Client: My target is the IrrE N-terminal-like domain-containing protein from Mageeibacillus indolicus, possibly just one domain of it: MSLLSYIRQTVQDLVEKSGTRNPLELAEAENIFVSFKDLGSLKGFFVNLDGEPNIVINIGLDEHWHKTVLAHELGHAVLHCKQAINLPYLDYKLSGRSTKIEYEANLFAADLLIDDESILSELVFTTDITSLAVILHCPAEYVMLKLKLLRTAGYTFNLPLDIDNNFLGK

The starting design is a 65-residue minibinder: MPEWLDDLTDEEKQEILDVLIEIIEEKAKKGSPLYKFANKLLEGERTPDALKKFVIFIEALNKEQ

A model of the two together, with the target as the first chain:
Amino acid sequence: MSLLSYIRQTVQDLVEKSGTRNPLELAEAENIFVSFKDLGSLKGFFVNLDGEPNIVINIGLDEHWHKTVLAHELGHAVLHCKQAINLPYLDYKLSGRSTKIEYEANLFAADLLIDDESILSELVFTTDITSLAVILHCPAEYVMLKLKLLRTAGYTFNLPLDIDNNFLGK
Amino acid sequence: MPEWLDDLTDEEKQEILDVLIEIIEEKAKKGSPLYKFANKLLEGERTPDALKKFVIFIEALNKEQ
């Protein structure tokens, strides 16, 4: 099973089990503790404290970032739970330093935050990534990752230049 | 050991450490290894290197699970 297919299956299983795509509700269903704390310039982190998964979100983030960062950290809690601690550096990682672990967490977050039907219904009208990001209320990077995930499920559509190259090394 | 630890500033490391200690003080069972380790860090000088020691400690603790 490919990485992309594995992540899609993992998200699907969690959503079916919990009955929700809301990251906070999903975290509660999975017994993952979520705290909102002042983290200065950091967006959030995940830590496994002696088998107890904890997500911390910077209370100072704009509201739209709370859901995005929480979904990313939830990806760590689900996919990388045995690692001691993971931190998101969304701006830092986009500026040219992305690890496999962070890529996996971003794939998870994109698939969770954007359900198939929501983006497929919009693709009938536009393939402009910026427009889709506005409509779907998520980062443009996550739209690009979601489109990549949809391709592994057999969907075909005309995409902007180099979607696969933008995430090479994953 | 996470690669990003070396990319953090001293201030960022302190922010993470302070929050970790707060969570442990609130949630961990008094007398547990995790609680004792957090209190030992509070008694010592809280330096940026303390976060690395903490990560090593919780990695070791998690492997026992």

How does it sit?

Consultant: Every structure and outcome here comes from a computational model, with no binding measured experimentally. The binder's helix 2 lies across the target's strands, with I16, V19 and L20 around target F45. W4 in helix 1 rests on the target loop at I85 to L87, and helix 4 meets target N48, D50, A84 and I85.

Client: Take that as the baseline. What about M1G with K27R? M1 has no steady contact, while K27 touches target F33 and hydrogen-bonds to target N54.

Consultant: This mutant ranks higher and becomes the baseline. G1 makes no lasting contact either, and R27 keeps F33 without the hydrogen bond, so the contacts don't explain the gain.

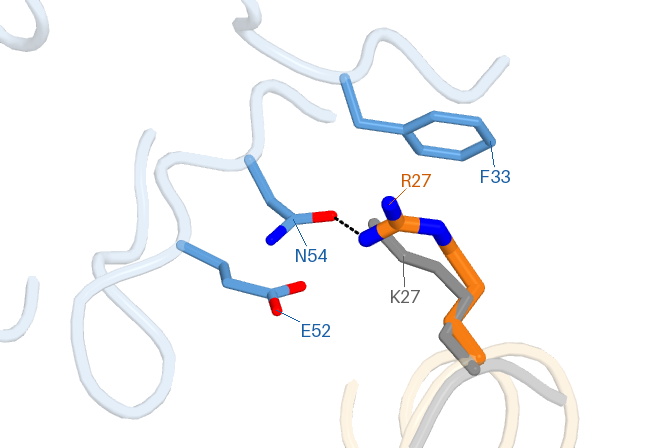
K27R near target F33, E52 and N54, with the old side chain gray, the new one orange and target residues blue. Dashes in these pictures mark polar contacts in a single prediction; the discussion ignores those that don't recur across predictions.

Client: And E15Q with L20F? E15 lies against target L39, and L20 against target F45 and V47.

Consultant: Computed binding goes down. Q15 adds a hydrogen bond to the backbone of target D38, and F20 reaches target I85, both keeping the old contacts. The ring may be too bulky here, though either substitution could be responsible.

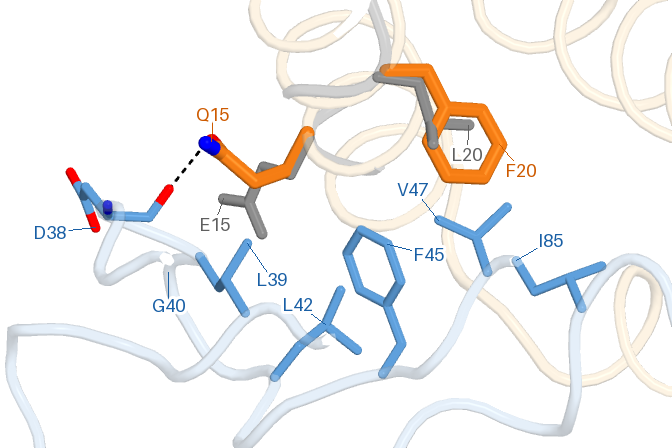
L20F and E15Q with target D38, L39, F45, V47 and I85.

Client: How about L20K with E26F? L20 covers target F45 and V47, and E26 forms a salt bridge with target K37.

Consultant: It ranks far lower, and the model cannot place the binder reliably. Pushing a charge onto hydrophobic side chains is probably costly, and phenylalanine cannot keep the salt bridge.

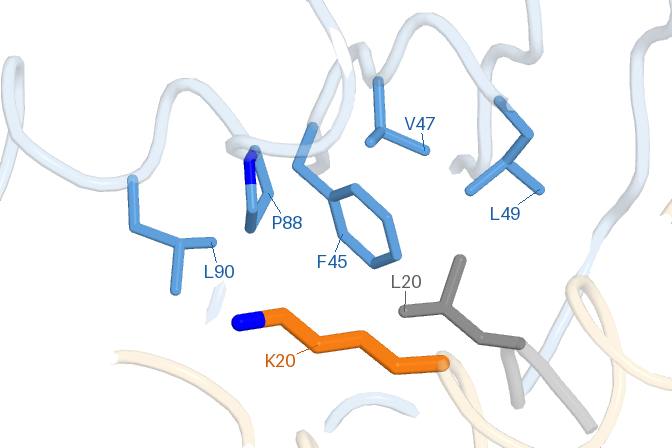
The L20K site with target F45, V47 and L49.

Client: W4Q with E12Y? W4 spans target I85 to P88, and E12 touches target L42.

Consultant: That is expected to be a weaker binder. Q4 only grazes the loop, while Y12 contacts L42 and hydrogen-bonds to target S41. Losing tryptophan's broad ring is the likelier cause.

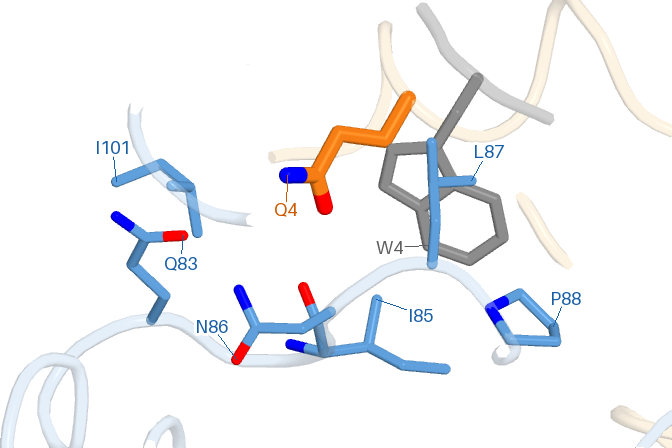
W4Q beside target I85, N86, L87 and P88.

Client: What do I16V and V19T do? I16 meets target L42, F45 and P88, and V19 meets target K37, L39, F45 and V56.

Consultant: Computed binding stays about level, so neither is kept. V16 makes only light contacts. T19 loses K37, which binder I23 now touches, but holds the rest, perhaps because threonine shares valine's branched shape.

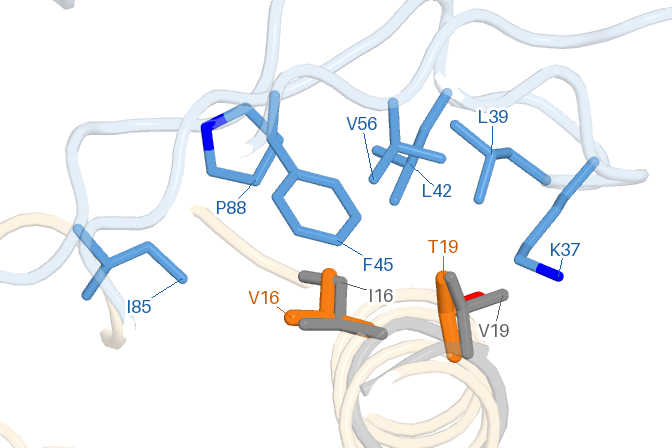
V19T and I16V among target K37, L39, L42, F45, V56 and P88.

Client: Now L20F with N62F. L20 sits on target F45 and V47, while N62 touches target N48 and hydrogen-bonds to the backbone of target N48 and D50.

Consultant: Computed binding drops sharply. F20 again reaches target I85. F62 contacts target N48, Q83 and A84, but its ring cannot make the hydrogen bonds. The fall exceeds the earlier one with L20F, suggesting that N62F adds a cost.

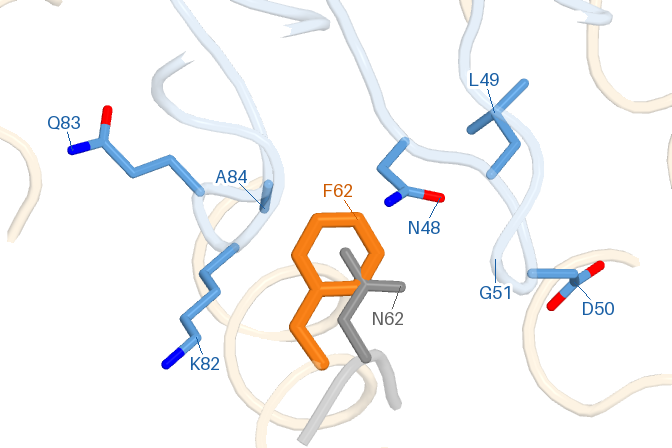
N62F near target N48, D50, Q83 and A84.

Client: And V19T with I24V? V19 lies among target K37, L39, F45 and V56, and I24 touches target L49.

Consultant: The ranking hardly moves, and the baseline stays. T19 again loses only K37, and the shorter V24 just brushes L49. Both positions seem to accept modest changes.

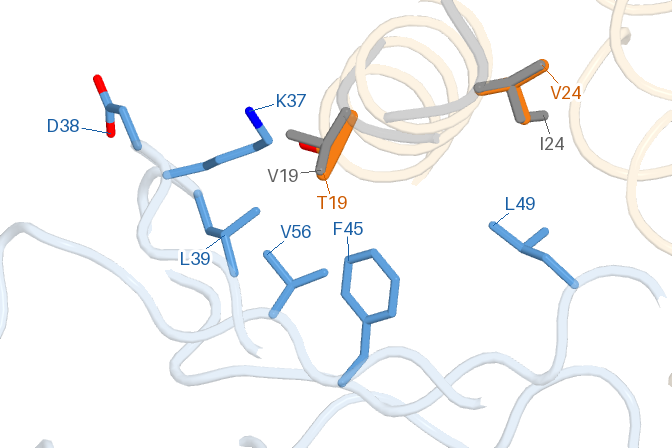
V19T and I24V with target K37, L39, F45, L49 and V56.

Client: What about V19M with R27T? V19 has those same neighbors, and R27 leans on target F33.

Consultant: This mutant ranks much lower, with no dependable binding arrangement. Methionine may be too long for a spot that takes valine or threonine, and T27 may fall short of F33.

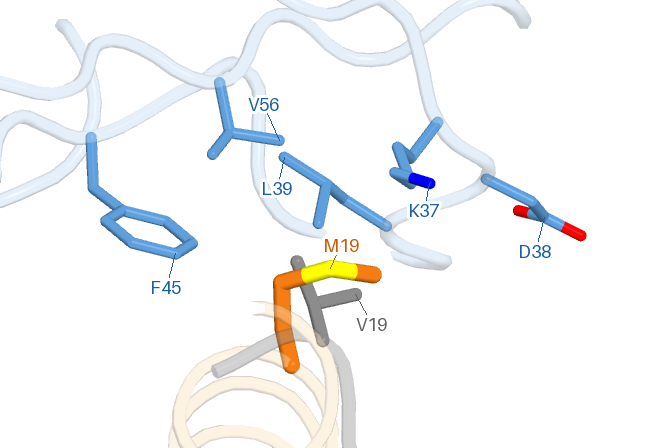
The V19M site with target K37, L39, F45 and V56.

Client: R27N with N62G? R27 touches target F33, and N62 bonds to the target backbone at N48 and D50.

Consultant: A weaker binder is expected. Neither new residue keeps a steady contact. Asparagine lacks arginine's reach, and glycine has no side chain and tends to loosen helices, so both may contribute.

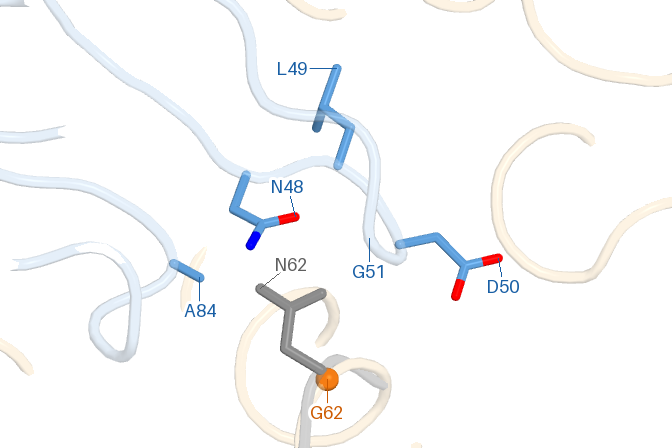
N62G beside target N48, L49 and D50.

Client: How do E22L and L61P fare? E22 forms a salt bridge with target K37, and L61 rests on target D50.

Consultant: They rank lower. Both positions lose their contacts, and binder N62 loses its backbone hydrogen bonds. The missing charge pair could matter, as could proline distorting helix 4.

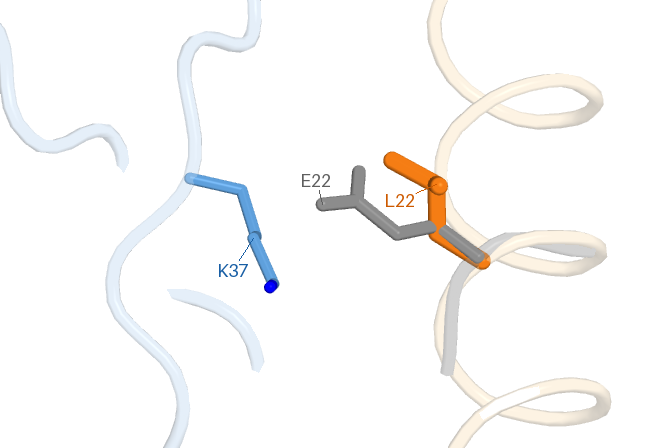
E22L beside target K37.

Client: And E22Q with V55R? E22 pairs with target K37, and V55 contacts target I85.

Consultant: Computed binding falls. Uncharged Q22 only skims K37, and R55 leaves I85 for a glancing contact with target A84. Both mutants lacking E22 rank lower, which suggests its charge helps, though neither isolates it.

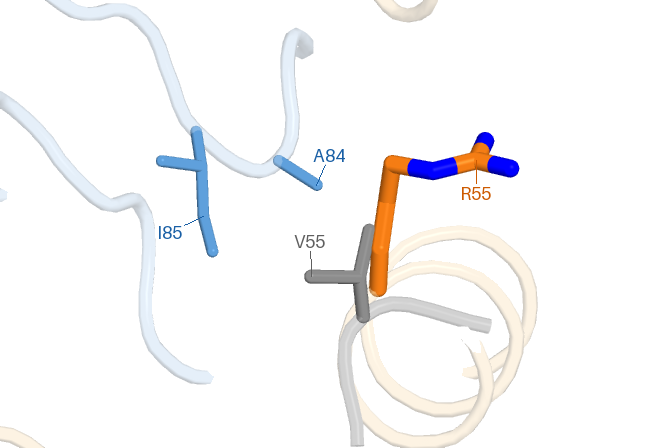
V55R near target A84 and I85.

Client: What about E12Q with L20I? E12 touches target L42, and L20 sits on target F45 and V47.

Consultant: This is expected to be a stronger binder, and both substitutions join the baseline. Q12 keeps L42 and hydrogen-bonds to target S41, while I20 keeps F45 and V47. Isoleucine may fit more snugly, or Q12 may help, although Y12 makes that bond too in a lower-ranked mutant.

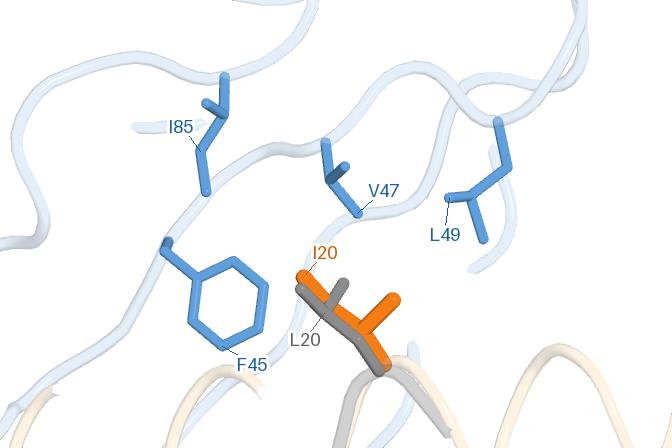
L20I with target F45, V47, L49 and I85.

Client: From there, I16L with I23R? I16 contacts target L42, F45 and P88, and I23 contacts target L49.

Consultant: It ranks far lower. L16 retains only F45, and R23 trades L49 for a hydrogen bond to target N54. Since thinner contacts are tolerated with V16, I suspect the charge at 23 more.

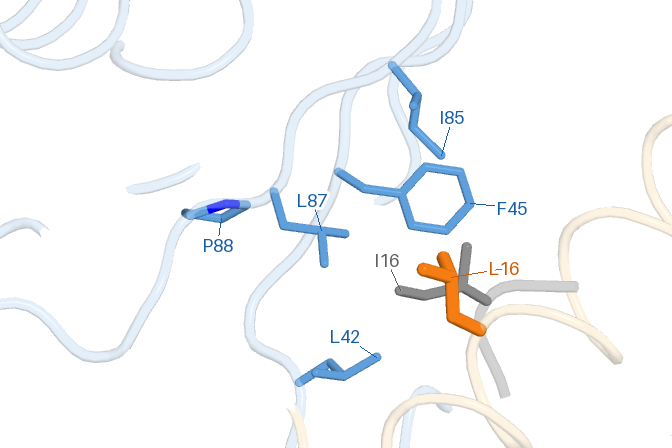
I16L among target L42, F45 and P88.

Client: L8A with N62R? L8 touches target L90, and N62 bonds to the backbone of target N48 and D50.

Consultant: Computed binding goes down steeply. A8 loses L90. R62 hydrogen-bonds to target N48 and the backbone of target C81 and K82, while binder Q65 loses its bond to D50. Arginine's length may unsettle helix 4, and the lost leucine may also count.

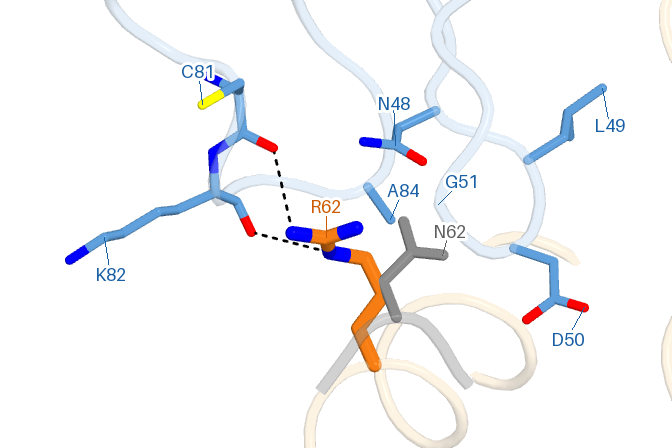
N62R with target N48, D50, C81 and K82.

Client: What happens with I20R and V55L? I20 covers target F45 and V47, and V55 meets target I85.

Consultant: A much weaker binder is expected, and its position on the target is uncertain. A charge on that hydrophobic patch looks more disruptive than a slightly larger side chain at 55.

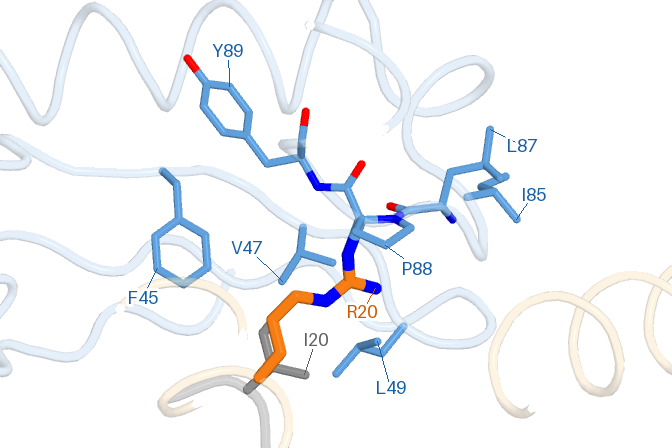
The I20R site with target F45, V47, L49 and I85.

Client: And E26L with I58R? E26 pairs with target K37, and I58 lies against target L49 and A84.

Consultant: The mutant ranks much lower. L26 makes no steady contact. R58 keeps A84 and bonds to the backbone of target N48, but loses L49. That bond apparently cannot offset the lost salt bridge and hydrophobic packing.

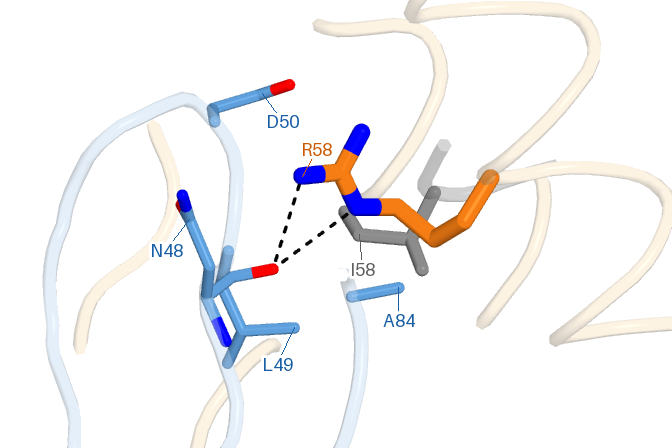
I58R near target N48, L49 and A84.

Client: How about I20K with L61A? I20 sits on target F45 and V47, and L61 on target D50.

Consultant: Computed binding plunges, with no trustworthy placement. Every mutant with lysine or arginine at 20 behaves this way, whatever the accompanying substitution, which points to that position.

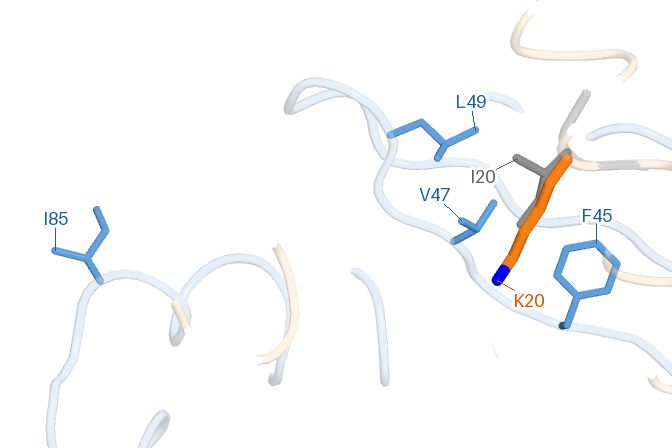
The I20K site with target F45, V47, L49 and I85.

Client: And I16M with L61Q? I16 contacts target L42, F45 and P88, and L61 touches target D50.

Consultant: It ranks about the same, so the baseline stands. M16 swaps L42 for target I85, and Q61 loses D50. Binder N62 loses its backbone hydrogen bonds, but binder E59 gains one to target A84, so helix 4 may have another workable arrangement.

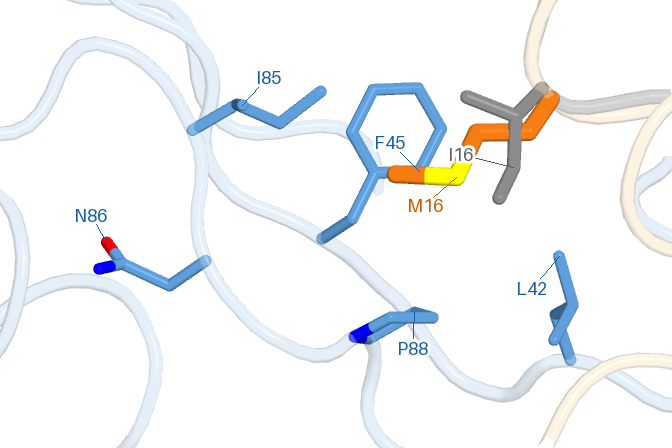
I16M among target L42, F45, I85 and P88.

Client: Which design is best overall?

Consultant: The one carrying M1G, E12Q, L20I and K27R, which ranks higher than the start and has a confidently predicted interface: GPEWLDDLTDEQKQEILDVIIEIIEERAKKGSPLYKFANKLLEGERTPDALKKFVIFIEALNKEQ

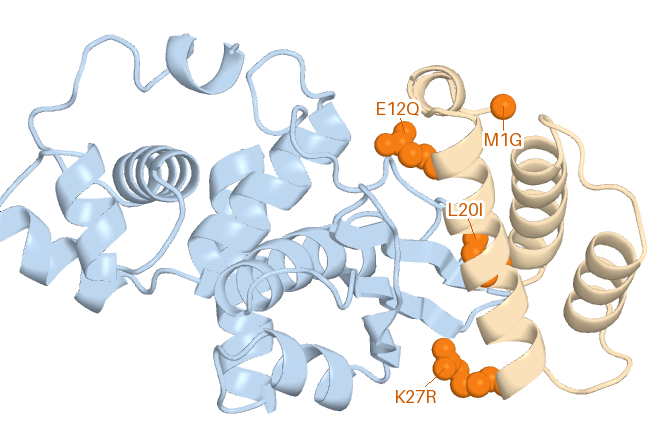
The whole final complex, with the target pale blue, the binder pale orange and side chains that differ from the start as orange spheres.

Client: So what does this target want from a binder?

Consultant: Substitutions come in pairs here, so single-position lessons are inferences. The predictions favor a hydrophobic helix face over target F45 and V47: isoleucine or leucine at binder position 20, a small branched residue at 19, and isoleucine, valine or methionine at 16. They favor aliphatic side chains at binder 23, 55 and 58 against target L49, A84 and I85, with binder W4 and L8 covering the target loop from I85 to L90.

Around that core, they favor binder E22 and E26 beside target K37, a long R27 on target F33, Q12 by target S41, and a compact polar N62 near target N48 and D50, although its hydrogen bonds seem replaceable. They count against positive charges on the hydrophobic face, especially at 20, bulkier residues at 19, 20 or 62, and glycine or proline in helix 4.